# Side-chain replacements in a nanobody against a Rhizobium DUF1902 protein

The target is a DUF1902 domain-containing protein from Rhizobium.

Target sequence: MTTIKRYQVEQHTACDGWTNTWTEEEGGETTLQTFSSRAEAMAALTEFLEDLRVAVEAGDMAETYHRADFRVRAVRSRAGVEA

Starting nanobody (VHH), numbered sequentially: QVQLVESGGGLVQAEGSLRLSCLVSGDISSYILMGWYRQAPGKQREFVARIKVGGTTAYADSVRGRFTISKDNSKKTLYLQMGSLQPEDTAVYYCRLRFFTSYWGQGTQVTVSS

Modelled complex:
């Protein structure tokens, strides 16, 4: 049995604690976004936070988010089960 | 519930053009970006283009200079203008809308013949 190491961005949520809120919705199926390296996950998080900041400053979104609400964590999945 | 509906696909000859549309409907509160992805038979889905809320765009190297992404916020519609089409552009094209959750459309087939 072989598993592969992947990385995900987790958000601290009031109800569920640290969880991967970066879901994918397609054809009634929900999956989680993951990355092949910590560096890719960190880069994606950095870009996401900048996009949120820009959206708030433009008036397109009222809520701000802080970097401390997010983290990158390693997860393992089976080699033949990819999101 | 958010729904994305692509349209504008079809059969076109090489060097031709197509314009894809993606209509967004449902309970949209906010989003960060919208984009286009494609999947050819036997291949993984790949990035084509995206446009962020602030208006910045990005393209895959294989389509830069030939494809243009744009949006019309009043119509809640995302566009992909595809020019200089080649047989290797043949794929199902998917629209994506992202906030925390990414929503995907059902796809529209683009077939480029020589």
């Amino acid at each position: 049995m072989t598993t592969i190491k992947r990385y995900q961005v987790e958000q601290h949520t009031a109800c569920d604690g640290w969880t991967n809120t970066w879901t994918e919705e397609e054809g009634g199926e929900t999956t989680l976004q993951t990355f092949s390296s910590r560096a890719e996950a960190m880069a994606a998080l950095t870009e996401f936070l900048e996009d949120l900041r820009v959206a708030v400053e433009a008036g397109d979104m009222a809520e701000t988010y802080h970097r401390a609400d997010f983290r990158v964590r390693a997860v393992r999945s089976r080699a033949g089960v990819e999101a | 519930q958010v729904q994305l509906v692509e349209s504008g696909g079809g059969l076109v000859q090489a060097e031709g053009s197509l314009r894809l549309s993606c209509l967004v409907s449902g309970d949209i509160s906010s989003y960060i970006l919208m984009g286009w992805y494609r999947q050819a038979p036997g291949k993984q889905r790949e990035f084509v283009a995206r446009i962020k809320v602030g208006g910045t765009t990005a393209y895959a190297d294989s389509v830069r200079g030939r494809f243009t992404i744009s949006k019309d916020n009043s119509k809640k519609t995302l566009y992909l203008q595809m020019g200089s089409l080649q047989p290797e552009d043949t794929a199902v094209y998917y629209c994506r809308l992202r906030f925390f959750t990414s929503y995907w459309g059902q796809g529209t087939q683009v077939t480029v013949s020589s």

Every structure and binding outcome described here is a computational prediction, not a measurement.

## Step 1: Arg98Tyr and Phe100Trp

Arg98Tyr with Phe100Trp is predicted to be strongly unfavorable. In the starting design, these CDR3 residues both meet target Phe48, with Arg98 also touching Trp22 and Phe100 reaching Gln11, Tyr65 and Phe70. The variant cannot be placed reliably. Two new rings may crowd this aromatic patch, and the baseline remains the starting design.

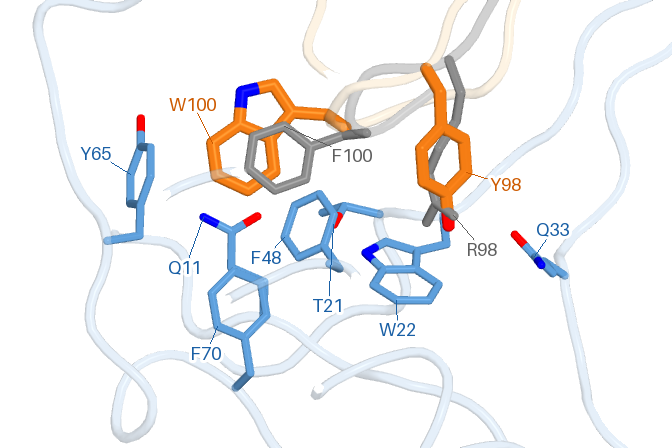
Arg98Tyr and Phe100Trp near target Trp22, Phe48 and Tyr65, with old side chains gray, new ones orange and target residues blue. In every panel, a dashed line is a polar contact in that particular model; only those that persist from model to model count as bonds in the text.

## Step 2: Arg98Gln and Phe99Met

Arg98Gln with Phe99Met is likely, relative to the baseline, detrimental to binding. The pair removes a positive charge facing an acidic target, along with the CDR3 ring resting against target Leu52 and Met61. Either loss could matter, but no dependable pose emerges to distinguish them. Neither replacement is kept.

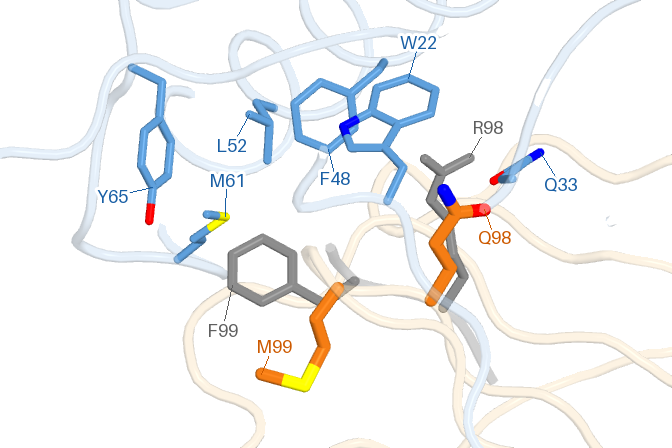
Arg98Gln and Phe99Met beside target Trp22, Phe48, Leu52 and Met61.

## Step 3: Phe99Ile and Tyr103Arg

The computed outcome of Phe99Ile with Tyr103Arg is a loss of binding. Isoleucine may cover target Leu52 and Met61 less well than the ring does. Arginine could in principle pair with target Glu25, which CDR3 Tyr103 lies against, but the variant's placement is too uncertain to show this. The baseline stands.

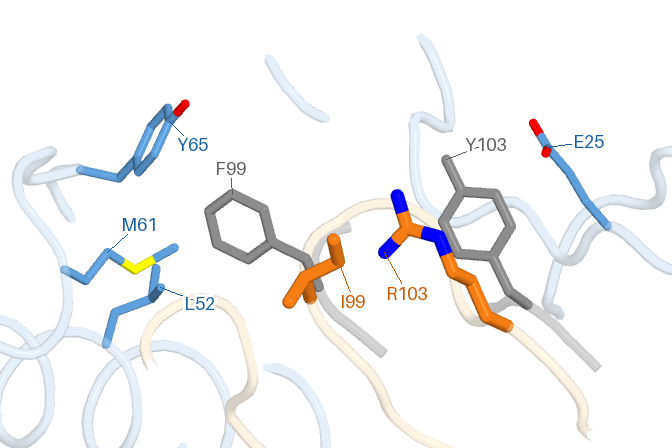
Phe99Ile and Tyr103Arg with target Glu25, Leu52 and Met61.

## Step 4: Ile32Leu and Gly54Asp

What Ile32Leu and Gly54Asp do to predicted binding is strengthen it. In CDR1, Leu32 keeps isoleucine's contacts with target Phe48, Asp51 and Leu52. In CDR2, Asp54 settles against target Val54, which glycine only grazes, so the benefit may come from closer packing. It arises even though binder Lys52 loses its salt bridge to target Glu47 and its packing against Asp51, and binder Arg96 loses its bridge to target Glu24. Both replacements enter the baseline.

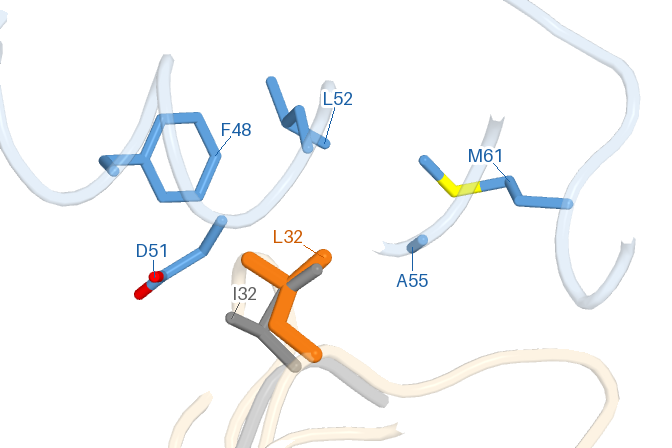
Ile32Leu among target Phe48, Asp51 and Leu52.

## Step 5: Tyr31Ile and Ser102Asn

Tyr31Ile with Ser102Asn is modelled as highly unfavorable. Tyr31 in CDR1 has no persistent target contact, whereas Ser102 in CDR3 forms backbone hydrogen bonds with target Thr23 and Glu25, like a neighboring strand in a sheet. The variant has no trustworthy pose. Asparagine may disturb the pairing, or Tyr31 may support its own loop; both changes are discarded.

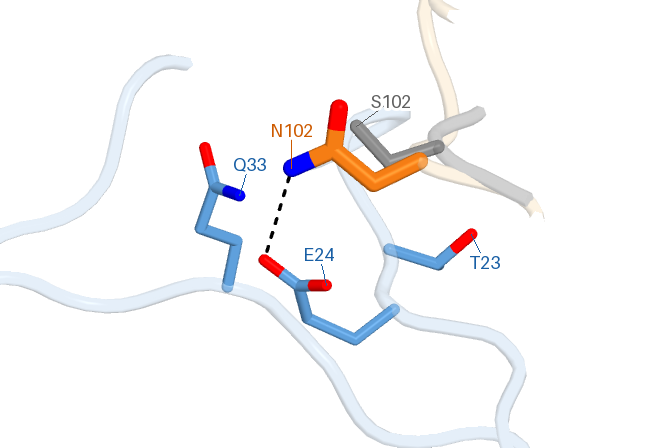
Ser102Asn next to target Thr23, Glu24 and Gln33.

## Step 6: Leu32Arg and Ser102Ala

Leu32Arg with Ser102Ala is likely very detrimental to binding, and is not retained. Arginine brings a long, charged side chain to a site partly lined by hydrophobic target Phe48 and Leu52, while alanine removes the hydroxyl from the strand-pairing position. Either is a plausible cause, since no reliable complex is obtained.

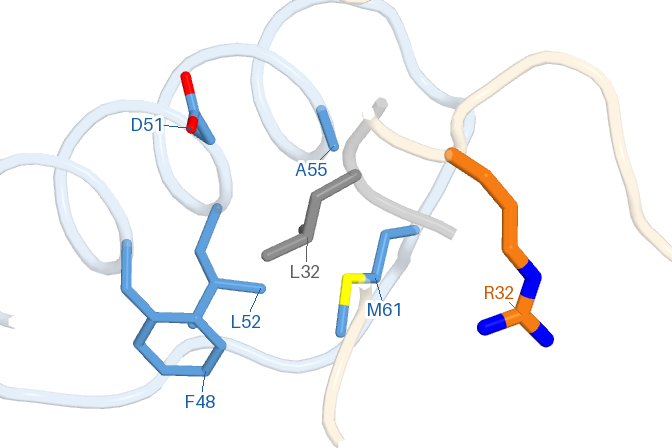
Leu32Arg facing target Phe48, Asp51 and Leu52.

## Step 7: Tyr31Met and Leu32Trp

The predicted outcome of Tyr31Met with Leu32Trp is a large loss of binding, leaving the baseline unchanged. The variant's position on the target is unresolved. Tryptophan may be too bulky for leucine's place against the helix bearing target Phe48 and Leu52, although the removal of binder Tyr31 could also contribute.

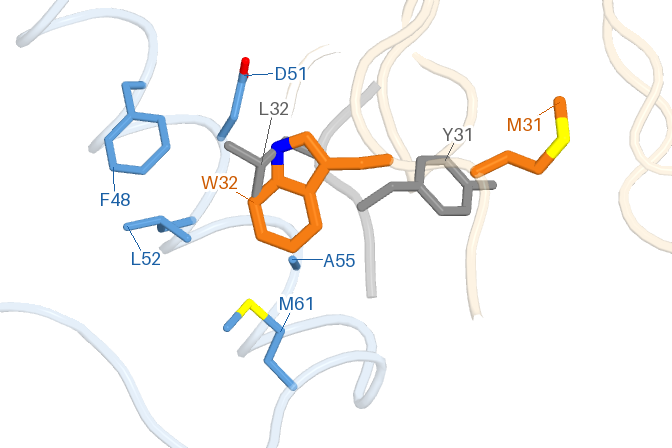
Tyr31Met and Leu32Trp near target Phe48, Leu52 and Met61.

## Step 8: Leu33Ser and Lys52Leu

What Leu33Ser and Lys52Leu do to modelled binding is improve it. CDR1 position 33 only brushes target Asp51, before and after. In CDR2, binder Leu52 trades lysine's salt bridge to target Asp51 for packing against Asp51 and Val54. Nearby, binder Arg50 gains salt bridges to target Glu47 and Asp51. Arginine thus appears to take over the charge pairing while leucine covers the helix surface. Both replacements are carried forward.

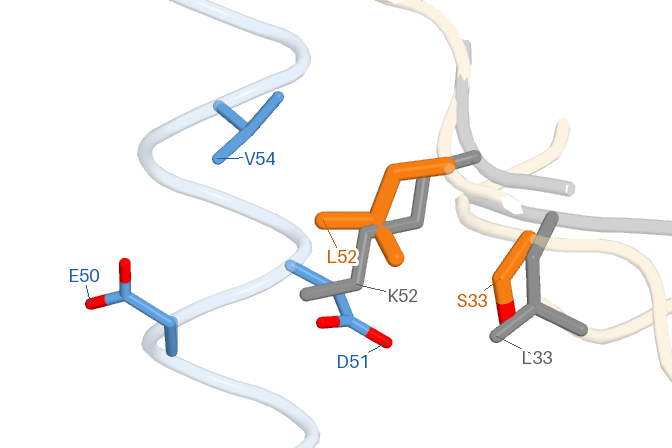
Leu33Ser and Lys52Leu opposite target Glu50, Asp51 and Val54.

## Step 9: Leu32Ile and Phe100Leu

Leu32Ile with Phe100Leu has essentially no predicted effect. Ile32 touches the same target residues as leucine: Phe48, Asp51, Leu52 and Met61. Leu100 retains only target Phe48, giving up Gln11, Trp22, Tyr65, Phe70 and a backbone hydrogen bond to Thr23. The contacts do not explain why this costs so little, though a smaller hydrophobic residue seems tolerable here. The baseline is kept.

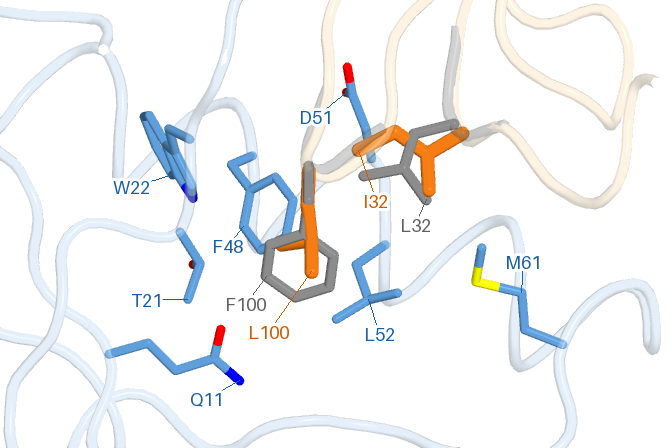
Leu32Ile and Phe100Leu around target Trp22, Phe48 and Leu52.

## Step 10: Asp54Ser and Tyr103Val

Asp54Ser with Tyr103Val is likely, relative to the baseline, very harmful to binding. Ser54 exchanges packing against target Val54 for a backbone hydrogen bond with Asp60, and binder Val53 loses target Val54 and Ala55. Val103 still meets target Glu25. Binder Arg98 gains a salt bridge to target Asp51, and binder Ser102 a contact with target Glu24, but these apparently cannot offset the looser CDR2 packing or the missing tyrosine ring. The pair is dropped.

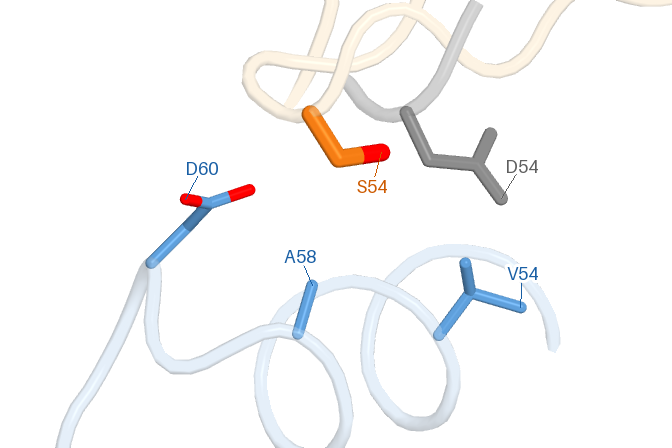
Asp54Ser beside target Val54, Ala58 and Asp60.

## Step 11: Ala58Lys and Ser102Thr

The expected outcome of Ala58Lys with Ser102Thr is a gain in binding. CDR2 position 58 makes no lasting contact in either form, and Thr102 preserves the backbone bonds to target Thr23 and Glu25. Threonine's branching may steady the strand, while lysine may complement the target's negative charge from a distance.

Elsewhere, binder Ser33 gains a hydrogen bond to target Asp51, and binder Arg50 and Arg96 gain salt bridges to target Glu50 and Glu47, respectively. Binder Phe100 loses target Gln11 and Phe70. Both replacements join the baseline.

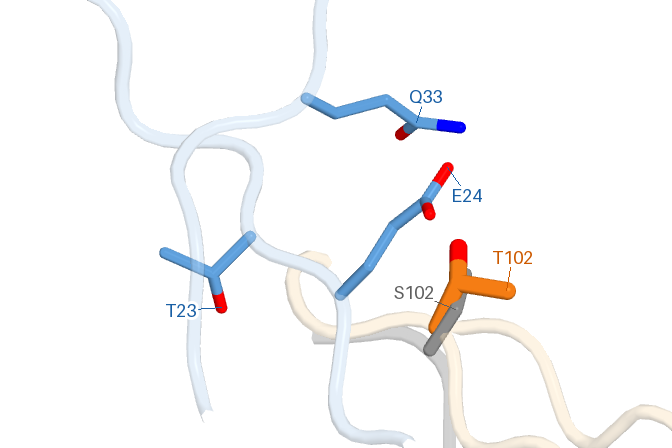
Ser102Thr alongside target Thr23, Glu24 and Gln33.

## Step 12: Asp54Tyr and Thr101Arg

What Asp54Tyr and Thr101Arg do to computed binding is weaken it sharply. Tyr54 leaves target Val54 for Ala55, Ala58 and Asp60. In CDR3, Arg101 keeps threonine's hydrogen bond to target Thr23 but not its contact with Glu25. Binder Phe99 gains target Phe48, yet the Ser33 hydrogen bond and the Arg50 bridge to target Glu50 disappear. As in step 10, binder Val53 also loses target Val54, suggesting that this packing matters. Neither change is adopted.

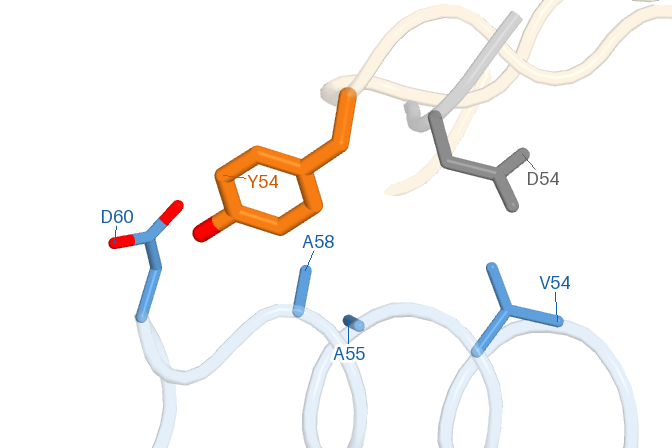
Asp54Tyr near target Val54, Ala55, Ala58 and Asp60.

## Step 13: Ser33Asn and Arg50Tyr

Ser33Asn with Arg50Tyr is predicted to be markedly unfavorable. Asn33 still hydrogen bonds to target Asp51, and Tyr50 touches and hydrogen bonds to Glu47. However, neutral tyrosine cannot reproduce arginine's salt bridges to target Glu50 and Asp51, and binder Arg96 loses its bridge to target Glu47. Lost charge pairing probably outweighs the contact that binder Phe100 regains with target Phe70. The baseline holds.

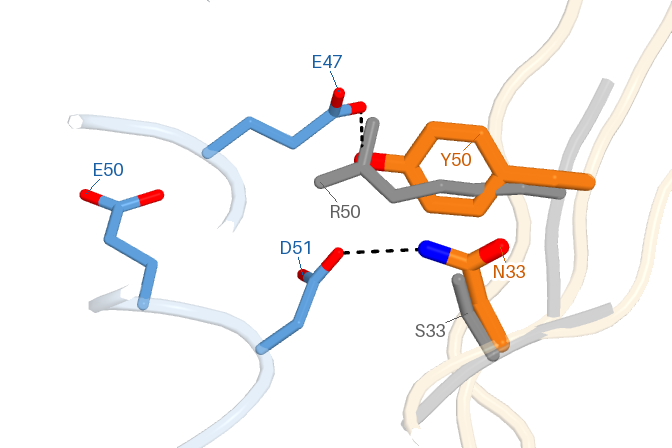
Ser33Asn and Arg50Tyr facing target Glu47, Glu50 and Asp51.

## Step 14: Ser33Arg and Tyr103Asn

Ser33Arg with Tyr103Asn is likely to be severely detrimental to binding, and is set aside. The baseline has Ser33 hydrogen bonded to target Asp51 and Tyr103 against target Glu25; the variant has no well-defined pose. Despite its complementary charge, arginine may crowd the space near binder Arg50, and asparagine lacks tyrosine's broad packing surface.

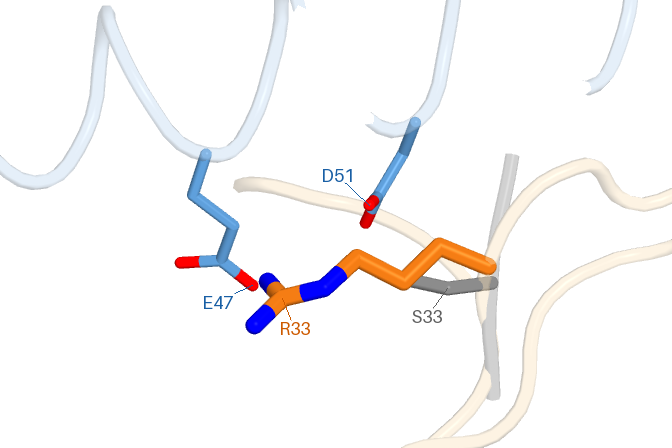
Ser33Arg near target Glu47 and Asp51, with the variant superimposed on the earlier design's pose.

## Step 15: Arg98Lys and Phe100Pro

The modelled outcome of Arg98Lys with Phe100Pro is a steep loss of binding. Lys98 forms a salt bridge with target Glu47 but abandons arginine's contact with Trp22 and hydrogen bond to Gln33. Pro100 only skims target Thr23, losing the backbone bond there and the packing against Trp22, Phe48 and Tyr65. Proline cannot donate a backbone hydrogen bond, but step 9 tolerates losing that interaction, so leaving the aromatic patch uncovered may matter more. Binder Thr101 and Thr102 gain contact with target Glu24, but the pair is not kept.

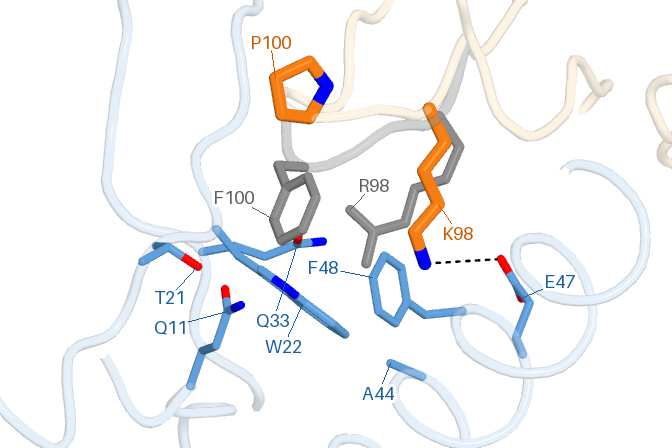
Arg98Lys and Phe100Pro among target Trp22, Gln33, Glu47 and Phe48.

## Step 16: Ser30Ala and Leu52Ala

What Ser30Ala and Leu52Ala do to predicted binding is reduce it. CDR1 Ser30 has only marginal contact with target Asp60 and Met61, and alanine keeps a trace of the latter. Binder Ala52 scarcely reaches target Asp51 and Val54, which leucine covers, making the shortened CDR2 side chain the likelier cause. The baseline is unchanged.

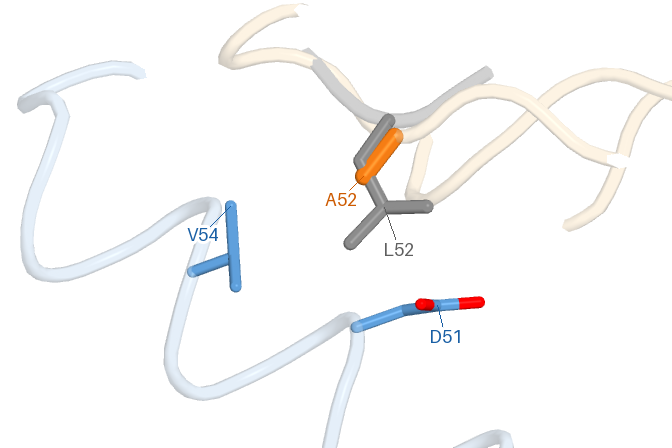
Leu52Ala opposite target Asp51 and Val54.

## Final design

The best design is the baseline from step 11, carrying Ile32Leu, Leu33Ser, Lys52Leu, Gly54Asp, Ala58Lys and Ser102Thr. It has a confidently modelled interface and is predicted to bind much better than the starting design.

Final sequence: QVQLVESGGGLVQAEGSLRLSCLVSGDISSYLSMGWYRQAPGKQREFVARILVDGTTKYADSVRGRFTISKDNSKKTLYLQMGSLQPEDTAVYYCRLRFFTTYWGQGTQVTVSS

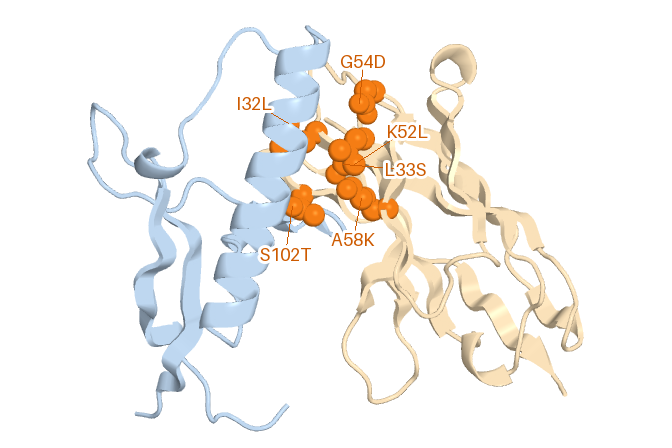
The final complex, with the target pale blue, the binder pale orange and side chains differing from the start as orange spheres.

## What the target asks of a binder

Because the replacements come in pairs, individual preferences remain inferences. Along the target helix, the predictions favor leucine or isoleucine at binder position 32 against Phe48 and Leu52, and packing by binder Leu52, Val53 and Asp54 around target Val54. Acidic target Glu47, Glu50 and Asp51 are best met by binder Arg96, Arg50 and a small hydrogen-bonding Ser33.

In CDR3, they favor Arg98 against target Trp22, Phe99 against Met61, and phenylalanine, or possibly leucine, at position 100 against Phe48. Binder Thr101, Thr102, Tyr103 and framework Trp104 follow the target strand from Thr23 to Glu26, held by backbone pairing, while framework Arg45 forms a salt bridge with target Glu26.

The predictions argue against bulky or charged residues at binder positions 32 and 33, tryptophan or proline at 100, shortening Leu52, and replacing Arg50, Arg98 or the aromatic residues at 99 and 103. Tyr31 is also safer retained. Added positive charge alone does not appear sufficient on this acidic target; it should leave the helix packing and strand pairing intact.